# Side-chain swaps in a minibinder for an Anaerobranca PRD protein

The target is a PRD domain-containing protein from Anaerobranca.

Target sequence: MWLQEMEEKFLPLVSTKDKEQKDYLISLLKKVDESLAAKGFKGLTFFHSVTLYNHLANLCTRGILEELDEGVFGDLSKKYPQAYEIAESILSLMEEKFPGVNQKGERQHLTILLSDLTKVKN

Starting binder: SKAEILLEIAQNFLGDAKDIYEVYEAKKADSDAGVTEEEAKQAKRIIDNLVDAADIAIKEMLKHQ

Folding the sequences together gives this model.
């Protein structure tokens, strides 16, 4: 499975050193993969997984981005409705451990990261 | 300031792009793993989208200088 390859060979290239954080993020990615399957998508690919892992690991370290005015990226919920929904669900799952993380700036960032996913379903 | 926020956003997009590019190069160079044509296309699309988002943020930042 590509998650095992990512974890064994390529996670040392990304900025996670805490075993607890690594275990949390891997568990989160498995839940995202299951949620995608339930919605009729293919699961996470290798590059989606490592991109998400890397970004979320950095988010855990740097903290939550400040909100941006709406106009800069347009309305991402209309442009990438499926990626936006998935981004929302990821951040909602994370909110238990990281209160306040599910906010507009973080949703926009994840939506852009996942924008390619919606094209695979169509 | 709004310009500083936009710069931070652009830096985060570019940081993600750089990190993914490094993983792509490492996977491509790995004799056991390698990168398929479909994986290469996807990595490029993810990187392009992140760079495009950073470009948008930088252009908006320059309006506030």
């Amino acid at each position: 499975m590509w998650l095992q390859e990512m974890e064994e060979k390529f996670l040392p290239l990304v900025s996670t050193k805490d075993k607890e954080q690594k275990d949390y993020l891997i568990s989160l990615l498995k839940k995202v993969d299951e949620s995608l399957a339930a919605k009729g998508f293919k699961g996470l690919t290798f590059f989606h997984s490592v991109t998400l892992y890397n970004h979320l690991a950095n988010l855990c370290t740097r903290g939550i981005l400040e909100e941006l005015d709406e106009g800069v990226f347009g309305d991402l919920s209309k442009k990438y409705p499926q990626a936006y929904e998935i981004a929302e669900s990821i951040l909602s799952l994370m909110e238990e451990k990281f209160p306040g993380v599910n906010q507009k700036g973080e949703r926009q960032h994840l939506t852009i990261l996942l924008s390619d996913l919606t094209k695979v379903k169509n | 300031s709004k310009a500083e926020i936009l710069l931070e956003i652009a830096q985060n997009f570019l940081g993600d792009a750089k990190d993914i590019y490094e993983v792509y190069e490492a996977k491509k160079a790995d004799s056991d793993a390698g990168v398929t044509e479909e994986e290469a296309k996807q990595a490029k699309r993810i990187i392009d989208n992140l760079v495009d988002a950073a470009d948008i943020a930088i252009k908006e930042m320059l309006k506030h200088q």

The structures and binding effects described here, however believable, are computed rather than measured.

## 1. F13G and L50H

In the starting binder, the initial reference, F13 on helix 1 packs against target F73, H109 and I112, and L50 on helix 2 against target L113. Together, F13G and L50H are predicted to destabilize the complex, and both are dropped. H50 keeps its predecessor's contact and hydrogen-bonds to target T51, but G13 makes no lasting contact. Losing the ring probably leaves a hydrophobic patch uncovered.

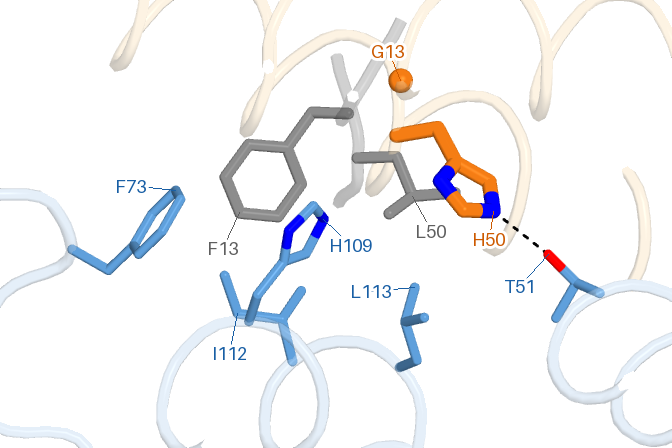
F13G and L50H, with old side chains gray, new ones orange, and target T51, F73, H109, I112 and L113 blue. Throughout, dashed lines are the polar contacts of just the one model drawn; the text goes by what most predictions agree on, which may be fewer bonds.

## 2. I20E and E39I

I20E puts an acid where helix 1 meets target V50 and T51, while E39I removes one from helix 2 that lies against target F47. The predicted effect is strongly negative, so the reference stands. No reliable bound arrangement emerges. Burying a carboxylate at position 20 could be costly, but either swap may be responsible.

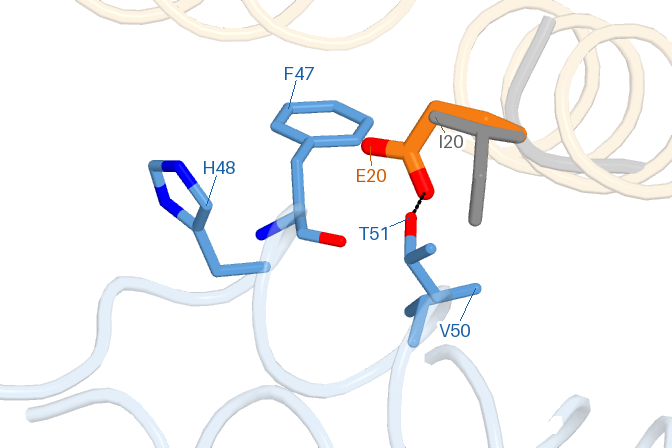
I20E beside target F47, H48, V50 and T51.

## 3. E39F and I56M

This step pairs E39F, beside target F47, with I56M, where helix 2 touches target V72 and F73. The swaps are predicted to destabilize the complex greatly and are discarded. F39 still meets target F47, but M56 retains only target F73. Binder K27 loses target F10 and F47 and sits near target K9, suggesting disturbed packing and charge repulsion.

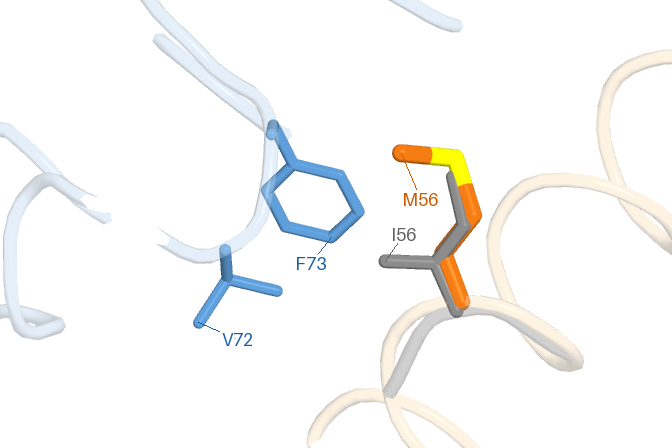
I56M with target V72 and F73.

## 4. E39K and A53V

E39K reverses the charge next to target F47, and A53V enlarges a helix 2 residue touching target I112. The pair has a large negative predicted effect and is rejected. The binder cannot be placed with confidence. Three severe losses now share the removal of E39, which suggests that this acid matters, although it never changes alone.

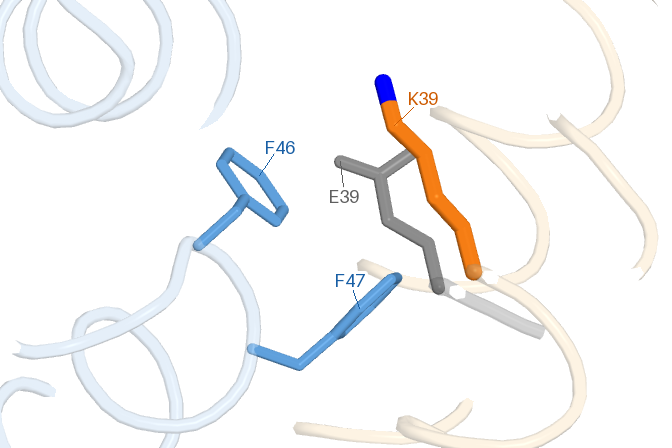
E39K, overlaid on the earlier design's pose, with target F46 and F47.

## 5. I9H and Q42D

On helix 1, I9 rests against target L68 and F73; on helix 2, Q42 hydrogen-bonds to target T45, H48 and D116. Introducing I9H and Q42D is predicted to stabilize the complex, and this variant becomes the reference.

H9 fits against target L65, L68 and G105 and hydrogen-bonds to the target's H109 and E66 backbone. D42 keeps the bonds to target T45 and H48, despite the like charge of nearby target D116. Binder N12 also gains a bond to target R62. Histidine's ability to both pack and bond may explain the gain, but neither swap is tested separately.

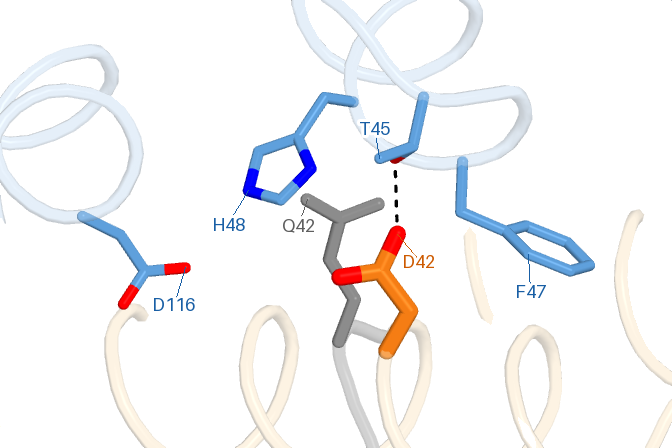
Q42D among target T45, F47, H48 and D116.

## 6. E8Q and R45K

E8Q neutralizes a helix 1 residue touching target L65, and R45K alters the helix 2 salt bridge to target D116. Predicted stability is essentially unchanged, and neither swap is kept. Q8 only grazes the target, while K45 preserves the bridge, so either cation seems to serve.

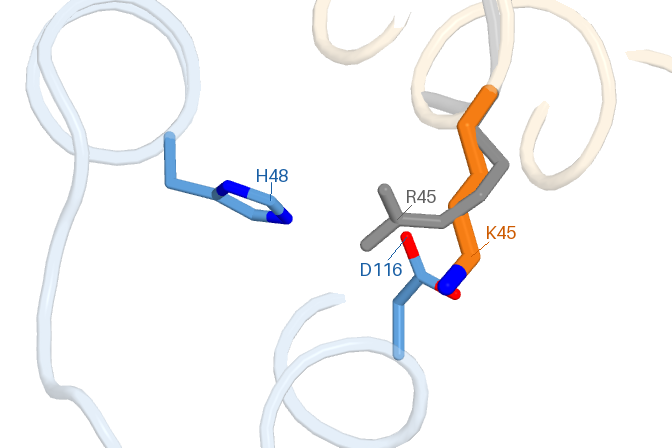
R45K near target H48 and D116.

## 7. A26I and A53V

A26I enlarges a helix 1 alanine that hardly reaches target F10 and L13; A53V enlarges one now against target F73. The predicted effect is neutral, leaving the reference in place. I26 contacts target L13 and V53 adds target I112, but lost packing at binder K27 and a lost salt bridge at binder K2 may offset this. Tolerance of V53 here further implicates E39K in step 4.

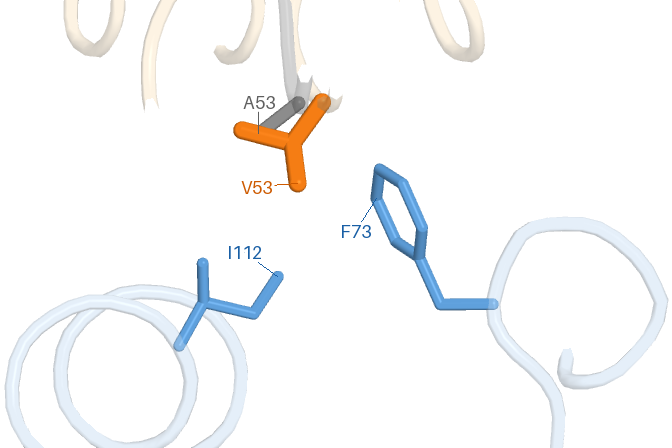
A53V with target F73 and I112.

## 8. D16E and K27I

Along helix 1, D16 hydrogen-bonds to target N54 and H55, and K27 lies against target F10, F46 and F47. With D16E and K27I the predicted effect is positive, and both enter the reference.

E16 bonds to target H55 and H109 and packs against target H55 and L113, plausibly thanks to its extra methylene. I27 touches target K9 and F46. Target K9 also gains a salt bridge to binder E39 and a bond to the binder's G34 backbone, perhaps because a competing positive charge is gone.

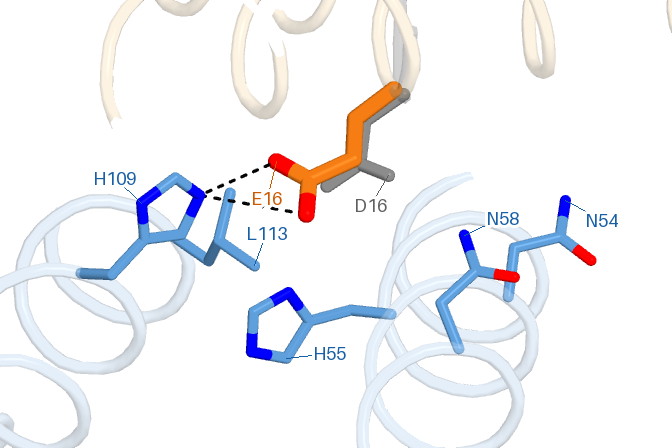
D16E among target N54, H55, N58, H109 and L113.

## 9. N12V and I27K

N12V replaces the helix 1 amide bonded to target R62, and I27K restores lysine where isoleucine meets target K9 and F46. The complex is predicted to be about as stable as before, so the reference holds. V12 contacts target H109, and K27 regains its aromatic neighbors. This hints that E16 matters more in step 8, unless V12 compensates.

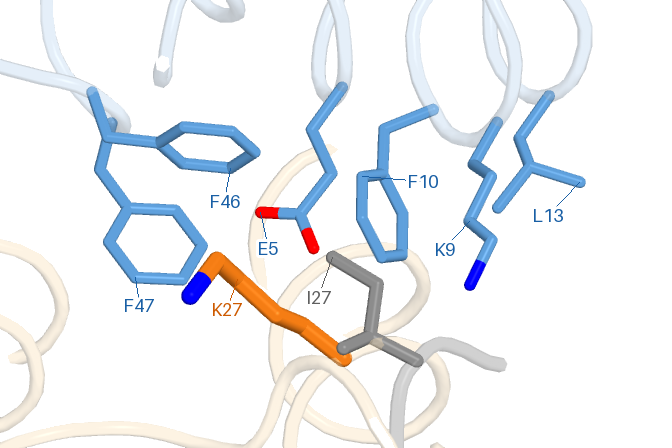
I27K with target K9, F10, F46 and F47.

## 10. F13K and E60M

F13K exchanges the ring against target F73, H109 and I112 for a cation, while E60M alters a helix 2 contact with target V72. The combination is predicted to destabilize the complex and is set aside. M60 keeps that contact, but K13 engages only target H109. Its hydrogen bond there apparently cannot replace broad nonpolar packing.

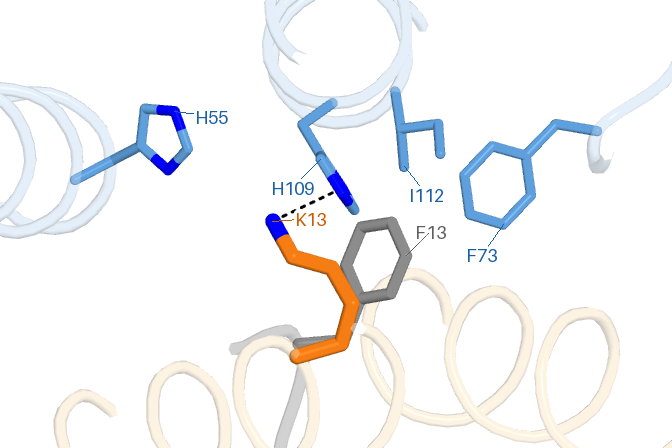
F13K among target H55, F73, H109 and I112.

## 11. N12V and R45K

N12V and R45K revisit the binder's partners for target R62 and D116, respectively. Their predicted effect is negligible, and they are not retained. V12 leans on target L65 and H109, and K45 maintains the salt bridge. Packing seems able to stand in for hydrogen bonding at position 12.

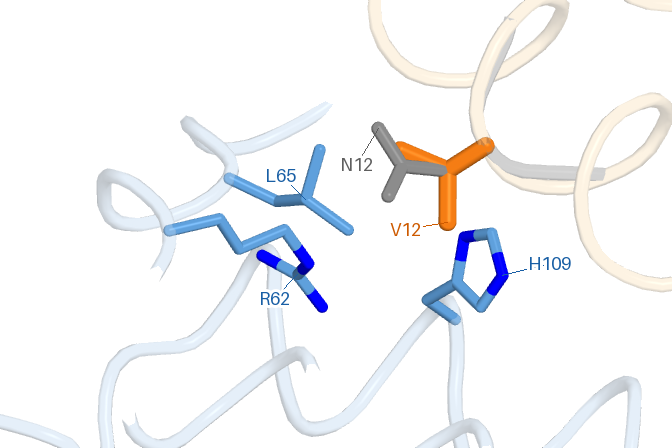
N12V beside target R62, L65 and H109.

## 12. D19N and I20T

On helix 1, D19 skims target N54 and N58, while I20 packs against target F47, V50 and T51. D19N with I20T leaves predicted stability about level, and the reference stays. N19 settles against target N54, and T20 hydrogen-bonds to target T51, possibly repaying the lost packing.

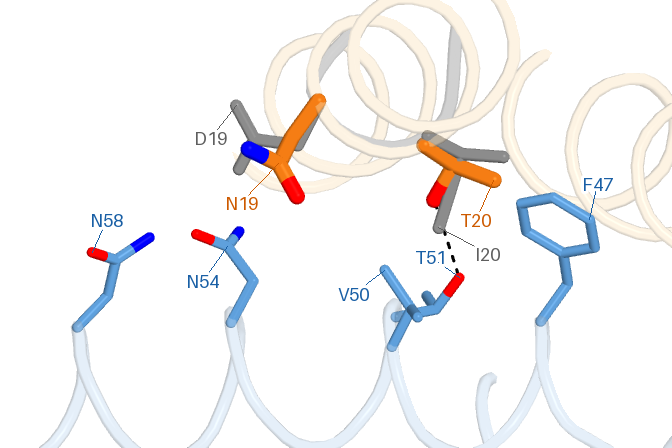
D19N and I20T with target F47, V50, T51, N54 and N58.

## 13. R45L and L50I

R45L removes the charge paired with target D116, and L50I reshapes a residue just within reach of target T51 and L113. The swaps are predicted neither to stabilize nor to destabilize the complex and are left behind. L45 scarcely meets the target, while I50 packs against target L113. The salt bridge may be dispensable, or its loss offset.

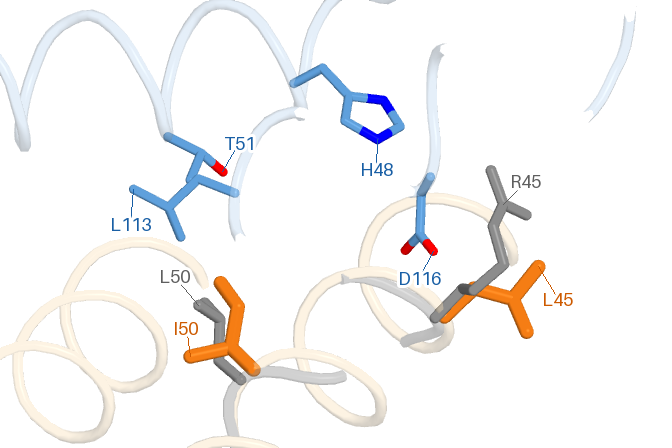
R45L and L50I near target H48, T51, L113 and D116.

## 14. E16Y and Y24F

E16Y replaces the acid bonded to target H55 and H109; Y24F trims the hydroxyl from a helix 1 ring touching target F47. Little change is predicted, and the reference remains. Y16 bonds to target H55 and covers target T51 and L113, while F24 keeps the ring contact. Reach may count for more than charge at position 16.

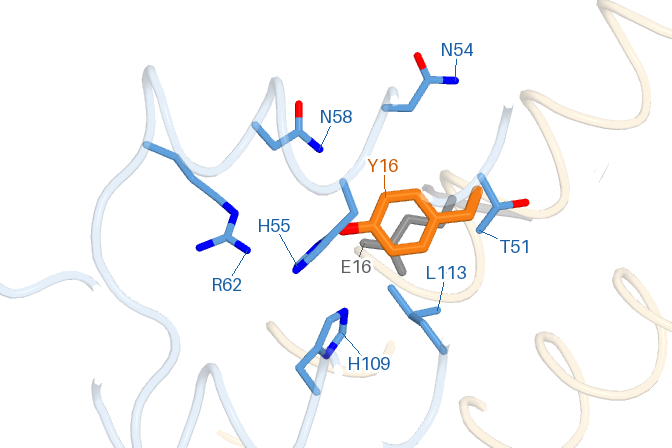
E16Y among target T51, H55, H109 and L113.

## 15. F13N and N49Y

F13N shrinks the side chain facing target F73, H109 and I112, and N49Y replaces a helix 2 amide bonded to target D116. The predicted effect is negative, so both are dropped. Y49 contacts target I112 and bonds to target S115, but N13 offers only a bond to target H109. As in steps 1 and 10, the missing phenyl ring is the likeliest cause.

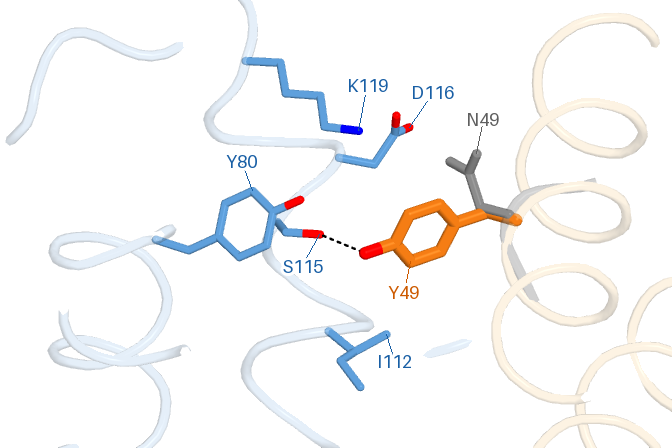
N49Y with target Y80, I112, S115, D116 and K119.

## 16. I20T and A43S

I20T returns to the site against target F47, V50 and T51, now with A43S on helix 2, where alanine also touches target F47. The predicted effect is neutral, and neither is adopted. T20 again bonds to target T51, and S43 preserves alanine's contact. Small hydroxyl side chains appear acceptable at both sites.

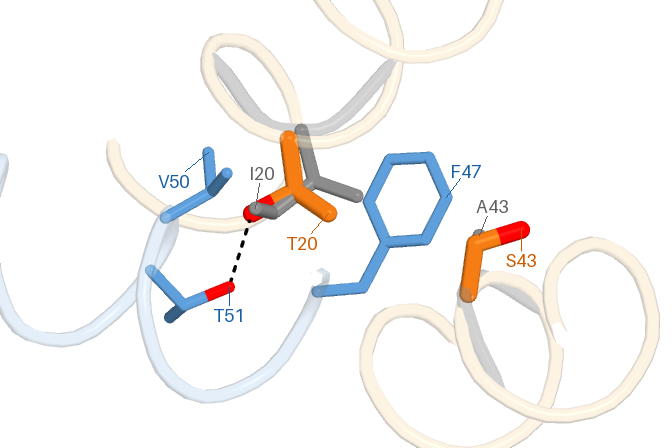
I20T and A43S beside target F47, V50 and T51.

## 17. H9M and I46S

H9M replaces the ring bonded to target E66 and H109, and I46S shortens a helix 2 residue packed against target F47, H48 and T51. This pair is predicted to destabilize the complex and is not kept. M9 touches target L68 and F73 without hydrogen bonds, much like the original isoleucine. S46 keeps target H48 and bonds to target T51 but loses target F47. Either loss could account for the result.

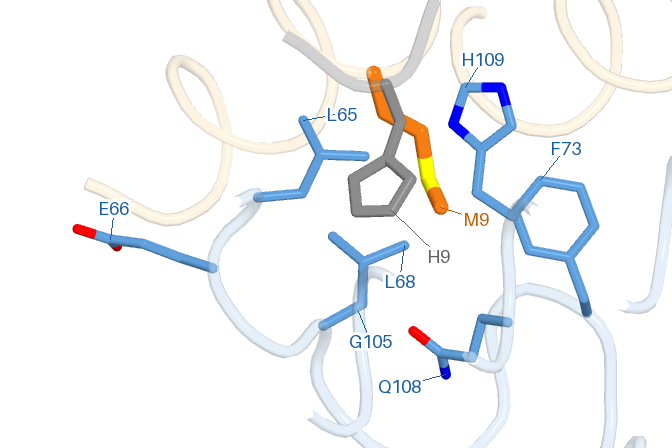
H9M among target L65, E66, L68, F73, G105 and H109.

## 18. N12Q and A43V

N12Q lengthens the amide bonded to target R62, and A43V adds bulk against target F47. Predicted stability hardly moves, and the reference is retained. Q12 bonds to target N58 and touches target R62, L65 and H109, while V43 keeps its neighbor. Polar contacts lost by binder H9 and E39 may cancel any benefit.

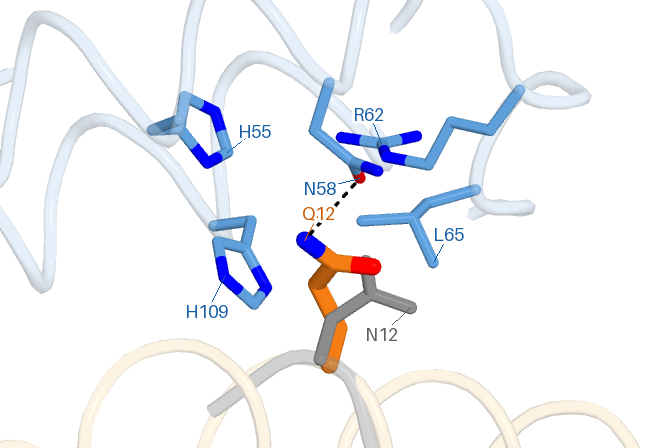
N12Q with target H55, N58, R62, L65 and H109.

## What the target wants

The best design comes from step 8 and carries I9H, D16E, K27I and Q42D. Its complex is confidently modelled and predicted to be far more stable than the starting one.

Final binder: SKAEILLEHAQNFLGEAKDIYEVYEAIKADSDAGVTEEEAKDAKRIIDNLVDAADIAIKEMLKHQ

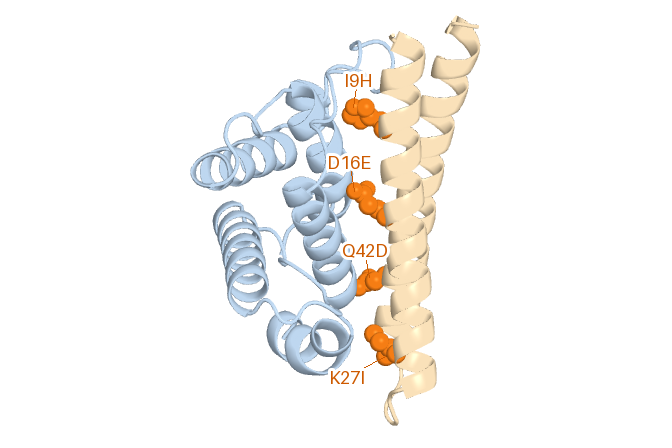
The final complex, with the target pale blue, the binder pale orange and side chains changed from the start as orange spheres.

The predictions favor a binder that surrounds target H109 with both packing and hydrogen bonds: histidine at position 9, phenylalanine at 13, and a long bonding side chain, glutamate or tyrosine, at 16. Around target F47, they favor glutamate at binder position 39, within reach of target K9, and probably isoleucine at 46. Binder D42 and I27 accompany the gains, though their own contributions are unresolved.

Binder positions 12, 43 and 45 accept varied side chains, and position 20 takes isoleucine or threonine. With the caution that every swap has a partner, the predictions argue against replacing binder F13 with glycine or a polar residue, removing binder E39, or placing an acid at position 20.